Designing a three-helix minibinder against the DUF2505 domain-containing protein from Nitriliruptor

The target is a DUF2505 domain-containing protein from the bacterium Nitriliruptor, and the sequence used here may be one domain of it. The binder is a minibinder of 82 residues. All the structures and outcomes below come from a structure prediction model, with each effect judged by comparing predicted interfaces; nothing has been measured.

Target sequence: MKKRETHTFDAPIDQVWAMVTDPASHVAKAERAGHDNVEIVEEDVVDDRIRIRIARDVTLELPGFAKKVLSPKNHIISTDEWSDNGDGTYGGTFTTQFKDGAPVDLKGTTLIAPDGDDKTTYEVEIQLSIKVPMLGKKLENWAETDVEEQIRNEFAAGDEWLAKR

Starting binder sequence: GEEEEEADEAKEEAKALLQALAAGLPPERRKEWYDILDDLFAAFEEIKKEEDAEAPEKFLNQVMAVILVIYIFSISSSSSSQ

Predicted structure:
């Protein structure tokens, strides 16, 4: 499944660039989503390339018998990389790592560009692959709404961050 | 045999968990969930016919892992709107 979304931030590109390259903004986004134990596990800055890796936990309310079979705590690692395209825009990639054994590949690309002096367009392309026999495409289609809502929530987190400057 | 009995027990455990997770979904998402459950258990019966005795349990574990991932996204989105 591929999905492309675009958002306009009401801030100059320099401020949006500062946001996406600041690990604190990624932590705020995860905390806004209700995740626990949010940690910056990597921040690497070499030349114009920046990598930010955030780990966090999502705890599900599982029935007591399910706790014996499945862990209610789910550890998630997000990796974001950003670089200067050299033409006034910035580009990035991201991946999400779920618990071992999940046949889910969630990744994508990002692009930010000026929209005049005081706004910035943010484009994201997401790729979701679910490799389960017979059900993979059905599960991808079912997940599409949740992925879309997650993207909108992340844009909203960015709006809130930029409003506080 | 013993392999089939173990697969049926794993199926019943997965079914109980998936039904419990339905209670956490918005009403409009529950209908889609039940359709997925029907397809899941139909696919499980096809997987049971394979020569690999471990395939049924592996399949259920894979589906459960995926559904928990999707459920995490659904809950995370809902909590931010409360």
């Amino acid at each position: 499944m591929k999905k492309r979304e675009t958002h306009t931030f009401d801030a100059p590109i320099d401020q949006v660039w500062a946001m996406v390259t600041d690990p604190a903004s990624h932590v705020a986004k995860a905390e806004r989503a209700g995740h626990d134990n949010v940690e910056i596990v990597e921040e690497d800055v070499v030349d114009d390339r920046i990598r930010i890796r955030i780990a966090r936990d999502v705890t599900l309310e599982l029935p007591g018998f399910a706790k014996k079979v499945l862990s209610p705590k789910n550890h998630i690692i997000s990796t974001d990389e950003w670089s200067d395209n050299g033409d006034g825009t910035y580009g990035g990639t991201f991946t999400t790592q779920f618990k071992d054994g999940a046949p889910v590949d969630l990744k994508g690309t990002t692009l930010i560009a000026p929209d005049g002096d005081d706004k910035t367009t943010y484009e994201v392309e997401i790729q979701l692959s679910i490799k389960v026999p017979m059900l993979g495409k059905k599960l991808e289609n079912w997940a599409e709404t949740d992925v879309e809502e997650q993207i909108r929530n992340e844009f909203a987190a960015g709006d809130e961050w930029l409003a506080k400057r | 045999g013993e392999e089939e009995e173990e697969a049926d027990e794993a199926k019943e455990e997965a079914k109980a968990l998936l039904q419990a997770l339905a209670a956490g979904l918005p009403p409009e998402r529950r209908k889609e969930w039940y359709d997925i459950l029907d397809d899941l258990f139909a696919a499980f019966e096809e997987i049971k016919k394979e020569e690999d005795a471990e395939a049924p349990e592996k399949f259920l574990n894979q589906v459960m892992a995926v559904i928990l991932v999707i459920y995490i996204f659904s809950i995370s989105s809902s909590s931010s709107s409360q």

The site on the target is largely greasy, with charges around it. A long helix near the target's C-terminus supplies Leu135, Lys138, Leu139, Trp142, Asp146 and Glu149. A second helical stretch supplies Phe65, Ala66, Lys68 and Val69, and loops add Leu70, Pro103, Val132 and Pro133. Strand residues such as Val58, Val104 and Ile130 fill in between. The binder answers with three helices. Helix 1 lies against the target's Phe65 to Leu70 stretch. Helix 2 runs along Trp142 and Lys138, where its Arg29 forms a salt bridge with Asp146 and its Asp39 another with Lys138. Helix 3, long and mostly hydrophobic, makes the most contacts.

The first mutant carries three substitutions: Glu32 to Arg on helix 2, and Gln62 to Phe and Ile75 to Met on helix 3. It is predicted to bind far more weakly than the starting design, which remains the parent sequence. In the parent, Glu32 rests on the target's Trp142, Gln62 on Pro103, and Ile75 only grazes Leu60. The mutant yields no reliably placed complex, so there are no new contacts to read, and the loss cannot be assigned to any one of the three.

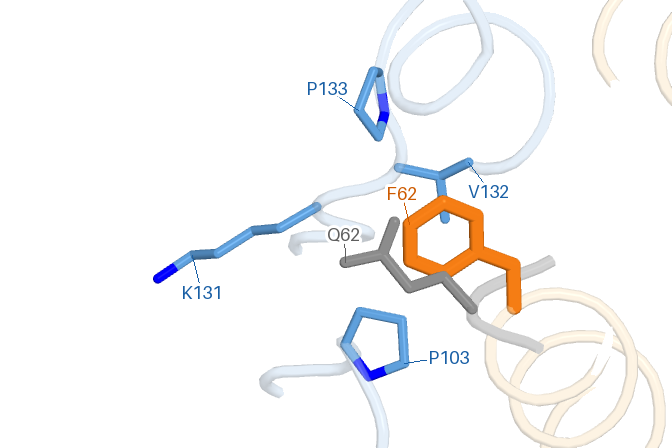
Gln62 to Phe on the binder, old side chain in gray and new one in orange, beside the target's Pro103, Lys131, Val132 and Pro133 in blue. Dashes in these pictures mark polar contacts in a single prediction; only those that persist from model to model count as bonds in the text.

The next mutant has one substitution, Phe73 to Met, midway along helix 3. Computed binding goes up, and Met73 is carried into the parent sequence. Phe73 sits against the target's Phe98 and Leu106; Met73 is modelled against Asp146 instead. Next to it, the binder's Ser74 gains a hydrogen bond to Asp146, while Ala16 on helix 1 loses its contact with Phe65. Methionine is greasy but more flexible than a phenylalanine ring, which may help it settle here, though the contacts alone do not settle the matter.

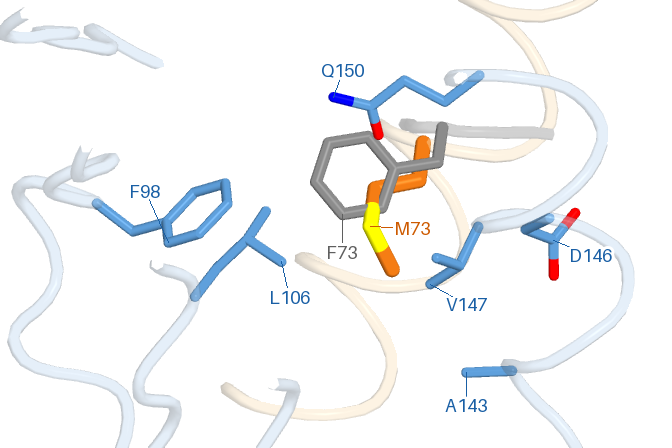
Phe73 to Met on the binder, with the target's Phe98, Leu106, Ala143, Asp146, Val147 and Gln150.

On helix 2, Trp33 to Val is the following substitution. The mutant is predicted to bind far more weakly, and the parent sequence stands. Trp33 lies against the target's Trp142, and Val33 still touches it, so the contact is thinned rather than lost. Gln62 also lets go of Pro103. Valine is much smaller and has no aromatic ring, so it probably covers too little of Trp142.

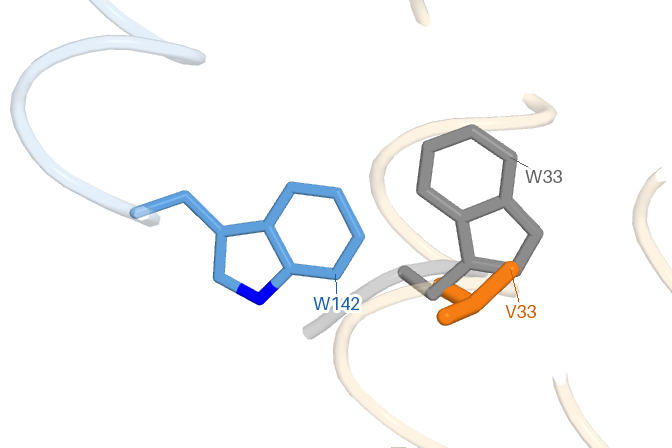
Trp33 to Val on the binder, facing the target's Trp142.

Three substitutions arrive together in the next mutant: Leu17 to Thr on helix 1, and Phe59 to Trp and Leu68 to Gln on helix 3. The set is computed to be favorable, and all three join the parent sequence. Thr17 keeps the contacts Leu17 had with the target's Ala66, Val69 and Leu70 but drops Phe65. Trp59 holds the same Val132, Pro133 and Leu135 surface as Phe59 and adds a hydrogen bond to the backbone of Pro133. Leu68 touches only Leu70; Gln68 touches Leu60 and Leu70 and hydrogen bonds to the backbone of Ser71 and to Asn74. Met64 gains Val69 and Leu70, while Glu32 loses a hydrogen bond to Trp142. The new polar contacts may well contribute, but the three changes cannot be separated.

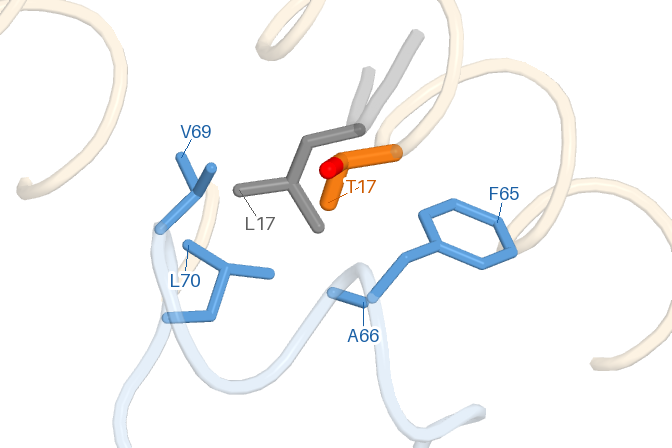
Leu17 to Thr on the binder, with the target's Phe65, Ala66, Val69 and Leu70.

Near the end of helix 3, Ser80 to Ala is tried alone. Predicted binding is essentially unchanged, and the parent sequence keeps its serine. Ser80 has no steady partner on the target. In the mutant, Ala80 rests on Asn153 and its backbone hydrogen bonds to Arg32. Both side chains are small, which fits the flat result.

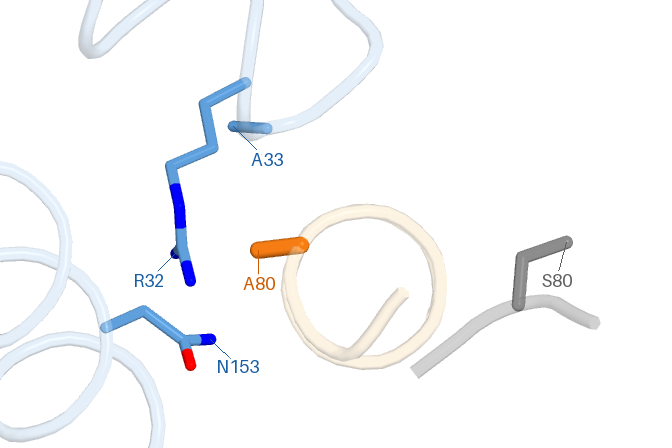
Ser80 to Ala on the binder, the old binder laid onto the new pose, with the target's Arg32, Ala33 and Asn153.

Ala16 to Lys, on helix 1, comes next. The mutant is computed to bind about as well as the parent sequence, which is retained. Residue 16 sits on the target's Phe65 before and after. Elsewhere Leu25 picks up Trp142 and Gln68 gives up Leu60. Lysine's carbon chain can probably lie on Phe65 much as alanine does, with little gained from its charge.

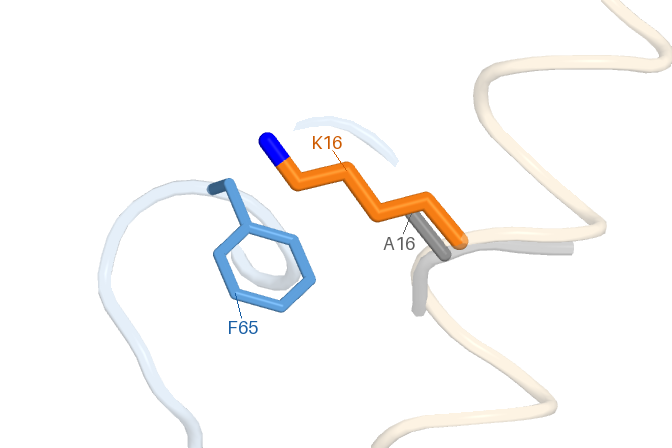
Ala16 to Lys on the binder, beside the target's Phe65.

Further down helix 3, Ser77 to Val is the substitution. It makes no real difference to the prediction, and the parent sequence is kept. Ser77 only brushes the target's Glu149 and Asn153, whereas Val77 presses on Glu149 and Gln150. More contact brings no gain, perhaps because a nonpolar side chain has little to offer polar neighbors.

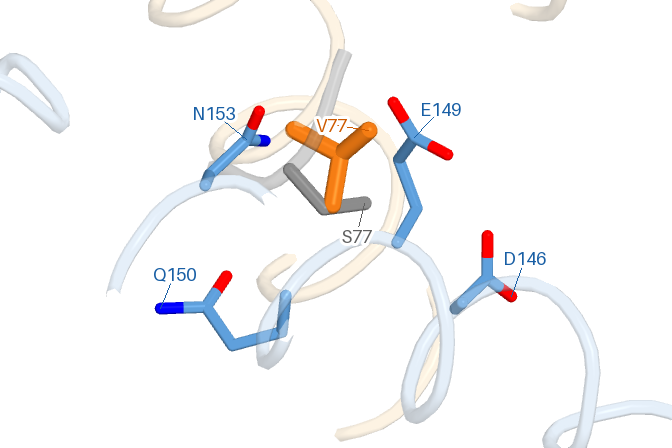
Ser77 to Val on the binder, with the target's Asp146, Glu149, Gln150 and Asn153.

Another helix 3 mutant changes Ala65 to Ser. Computed binding holds level, so Ala65 stays in the parent sequence. Either residue rests on the target's Ala102, and no other contact shifts. The two are nearly the same size, and the added hydroxyl finds no partner on the target.

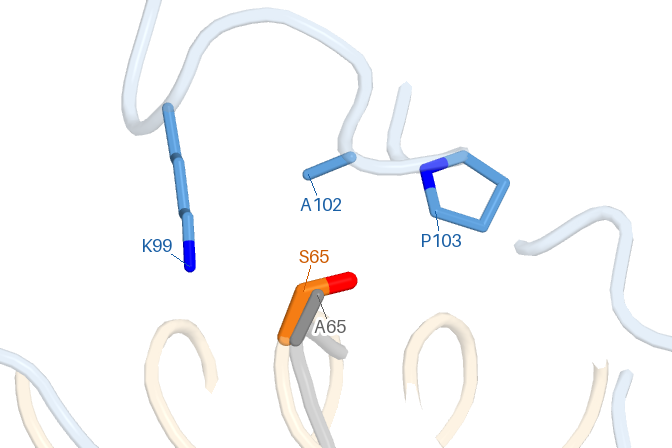
Ala65 to Ser on the binder, with the target's Lys99, Ala102 and Pro103.

One position along, Val66 is changed to Ala. This mutant is predicted to bind more tightly, and Ala66 enters the parent sequence. Val66 touches the target's Pro103, Val104, Ile130 and Leu139; Ala66 keeps only Pro103. Around it, Ala20 moves from Phe65 to Pro63, Leu25 gains Trp142 and Val63 gains Val132, while Ala43 loses Leu135 and Met73 loses Asp146. Fewer contacts at the site itself accompany a better prediction, so the likely reason is that the smaller side chain eases a tight spot.

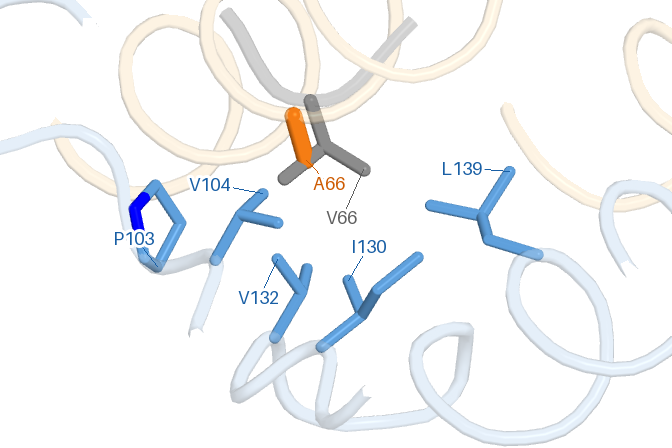
Val66 to Ala on the binder, with the target's Pro103, Val104, Ile130, Val132 and Leu139.

Ala16 to Lys is then tested again, now on the updated parent sequence. Once more the predicted binding barely moves, and Ala16 remains. Residue 16 still covers the target's Phe65. Ala20 swaps Pro63 for Phe65 and Leu21 gains Leu70, while Thr17 loses Val69 and Val63 loses Val132. The repeat suggests that this position tolerates a charge without profiting from it.

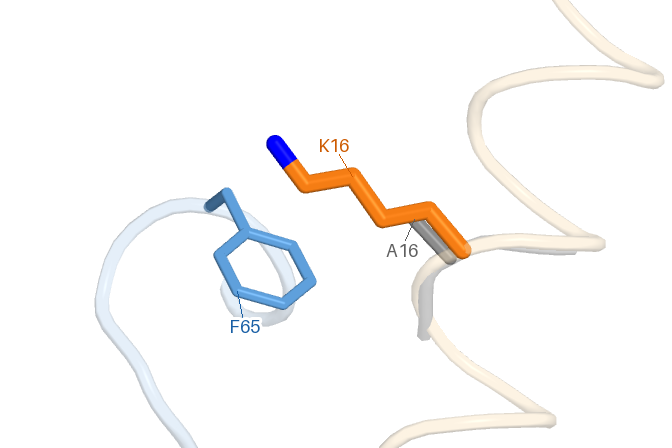
Ala16 to Lys on the binder in the updated parent, with the target's Phe65.

Val63 to Tyr, on helix 3, is the next substitution. The mutant is predicted to bind more weakly, and the parent sequence is unchanged. Val63 rests on the target's Val132 and Leu135. Tyr63 touches those plus Pro133 and Leu139, and hydrogen bonds to the backbone of Pro133 and Leu135. Yet Trp59 loses its contacts with Val132 and Leu135 and its own hydrogen bond to Pro133. The larger ring appears to take over surface that Trp59 was using.

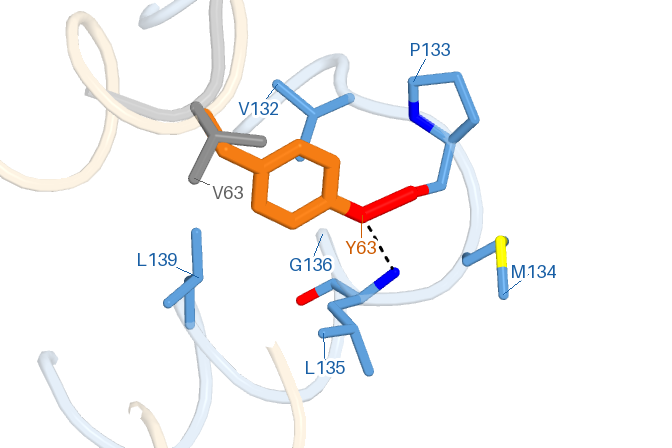
Val63 to Tyr on the binder, with the target's Val132, Pro133, Met134, Leu135, Gly136 and Leu139.

Position 66 is revisited with Ala66 to Leu. Computed binding goes down by a large margin, and Ala66 is kept. Leu66 reaches the target's Pro103, Val104, Ile130, Val132 and Leu139, far more than Ala66 does with Pro103 alone. Val63 loses Val132, and Ile70 trades Leu139 and Ala143 for Ile130. As with valine here, more contact does not mean a better prediction; bulk at this position is probably the problem.

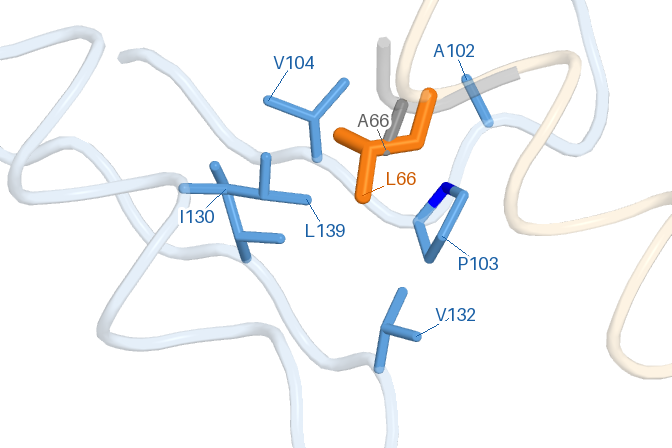
Ala66 to Leu on the binder, with the target's Ala102, Pro103, Val104, Ile130, Val132 and Leu139.

Four substitutions are combined in the following mutant: Trp33 to Leu on helix 2, and Gln62 to Leu, Ser74 to Tyr and Ser80 to Ala on helix 3. Together they are predicted to bind more tightly, and all four pass into the parent sequence. Leu33 keeps the contact with the target's Trp142. Leu62 sits firmly on Pro103, where Gln62 only skimmed it. Ser74 gives up its contact with Trp142 and its hydrogen bond to Asp146, and Tyr74 merely grazes Asp146. Ser80 loses a hydrogen bond to Asn153, but Ala80 rests on that residue and its backbone hydrogen bonds to Arg32. Ile36 also gains Lys138 and Leu139. A greasy leucine on Pro103 is a plausible help, but no single change can be credited.

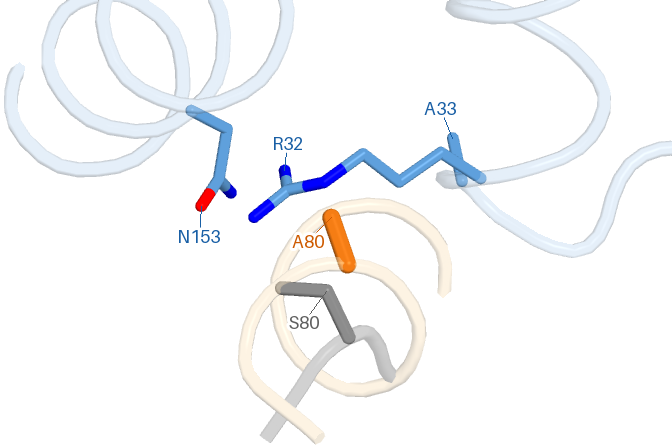
Ser80 to Ala on the binder, with the target's Arg32, Ala33 and Asn153.

On helix 1, Glu13 to Leu follows. The prediction is about even, and Glu13 stays in the parent sequence. Glu13 forms a salt bridge with the target's Lys68; Leu13 lies on Phe65, Lys68 and Val69 instead. Thr17 loses Val69 and Arg29 loses its packing on Trp142. A charge pair seems to have been traded for greasy contact of similar worth.

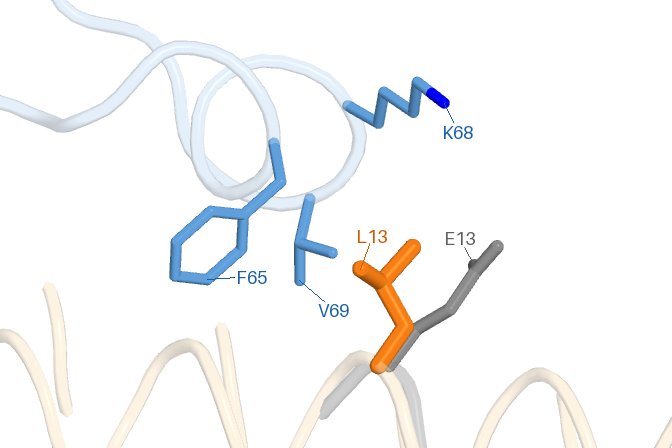
Glu13 to Leu on the binder, with the target's Phe65, Lys68 and Val69.

Val63 to Ala, on helix 3, shortens a side chain that had earlier been enlarged. Computed binding is much the same, and the parent sequence keeps Val63. Val63 rests on the target's Leu135, while Ala63 barely reaches Val132. Met64 loses Val69 and Ile72 loses Ile76, though the backbone of Ala80 gains a hydrogen bond to the backbone of Arg32. Valine's small contact here is apparently worth little.

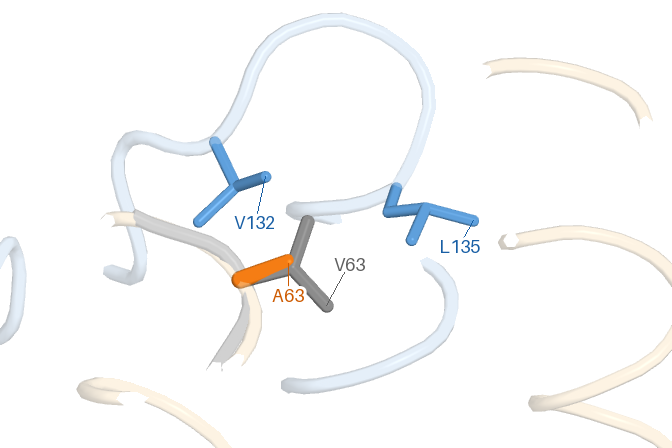
Val63 to Ala on the binder, with the target's Val132 and Leu135.

The best design overall is therefore the parent sequence as it now stands, with nine substitutions relative to the start: Leu17 to Thr, Trp33 to Leu, Phe59 to Trp, Gln62 to Leu, Val66 to Ala, Leu68 to Gln, Phe73 to Met, Ser74 to Tyr and Ser80 to Ala. It is predicted to bind far more tightly than the starting design.

Final binder sequence: GEEEEEADEAKEEAKATLQALAAGLPPERRKELYDILDDLFAAFEEIKKEEDAEAPEKWLNLVMAAIQVIYIMYISSSSASQ

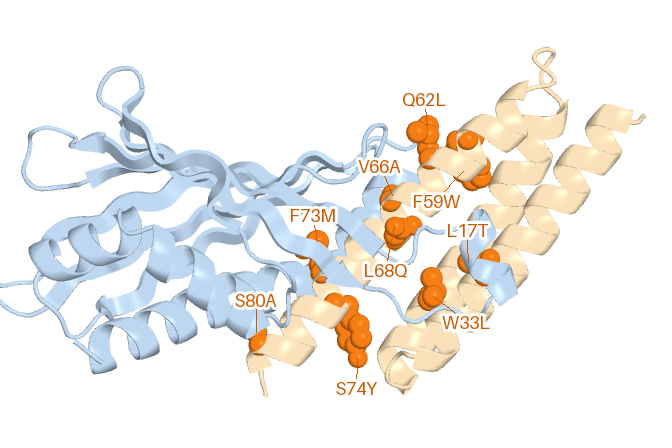
The whole final complex, target in pale blue and binder in pale orange, with the side chains that differ from the start as orange spheres.

For this target, the predictions favor a binder whose helix 3 fits closely without crowding. Position 66, near Pro103, is the clearest case: alanine is preferred to valine, and leucine is strongly disfavored despite its many contacts. Position 63 accepts valine or alanine but not tyrosine, which disturbs Trp59. At 73, methionine is favored over phenylalanine. On helix 2, residue 33 should cover the target's Trp142 with a sizeable greasy side chain. Valine is too little; tryptophan serves, and leucine appears in a better combination, though its own effect is unproven.

Other preferences rest on grouped changes and deserve more caution: tryptophan at 59 against Val132 to Leu135, glutamine at 68 reaching Ser71 and Asn74, and leucine at 62 on Pro103. Phenylalanine at 62 was seen only in a failed trio, so its own effect is unknown. The salt bridges from Arg29 to Asp146 and from Asp39 to Lys138 persist in the final model and suit the target's charges, but neither was tested by substitution.

Positions 13, 16, 65 and 77 gave little response to the single changes tried, as did 80 when changed alone, so they look like poor places to seek large gains. Above all, the predictions warn against counting contacts: a larger side chain that touches more of the target can still make the computed interface worse.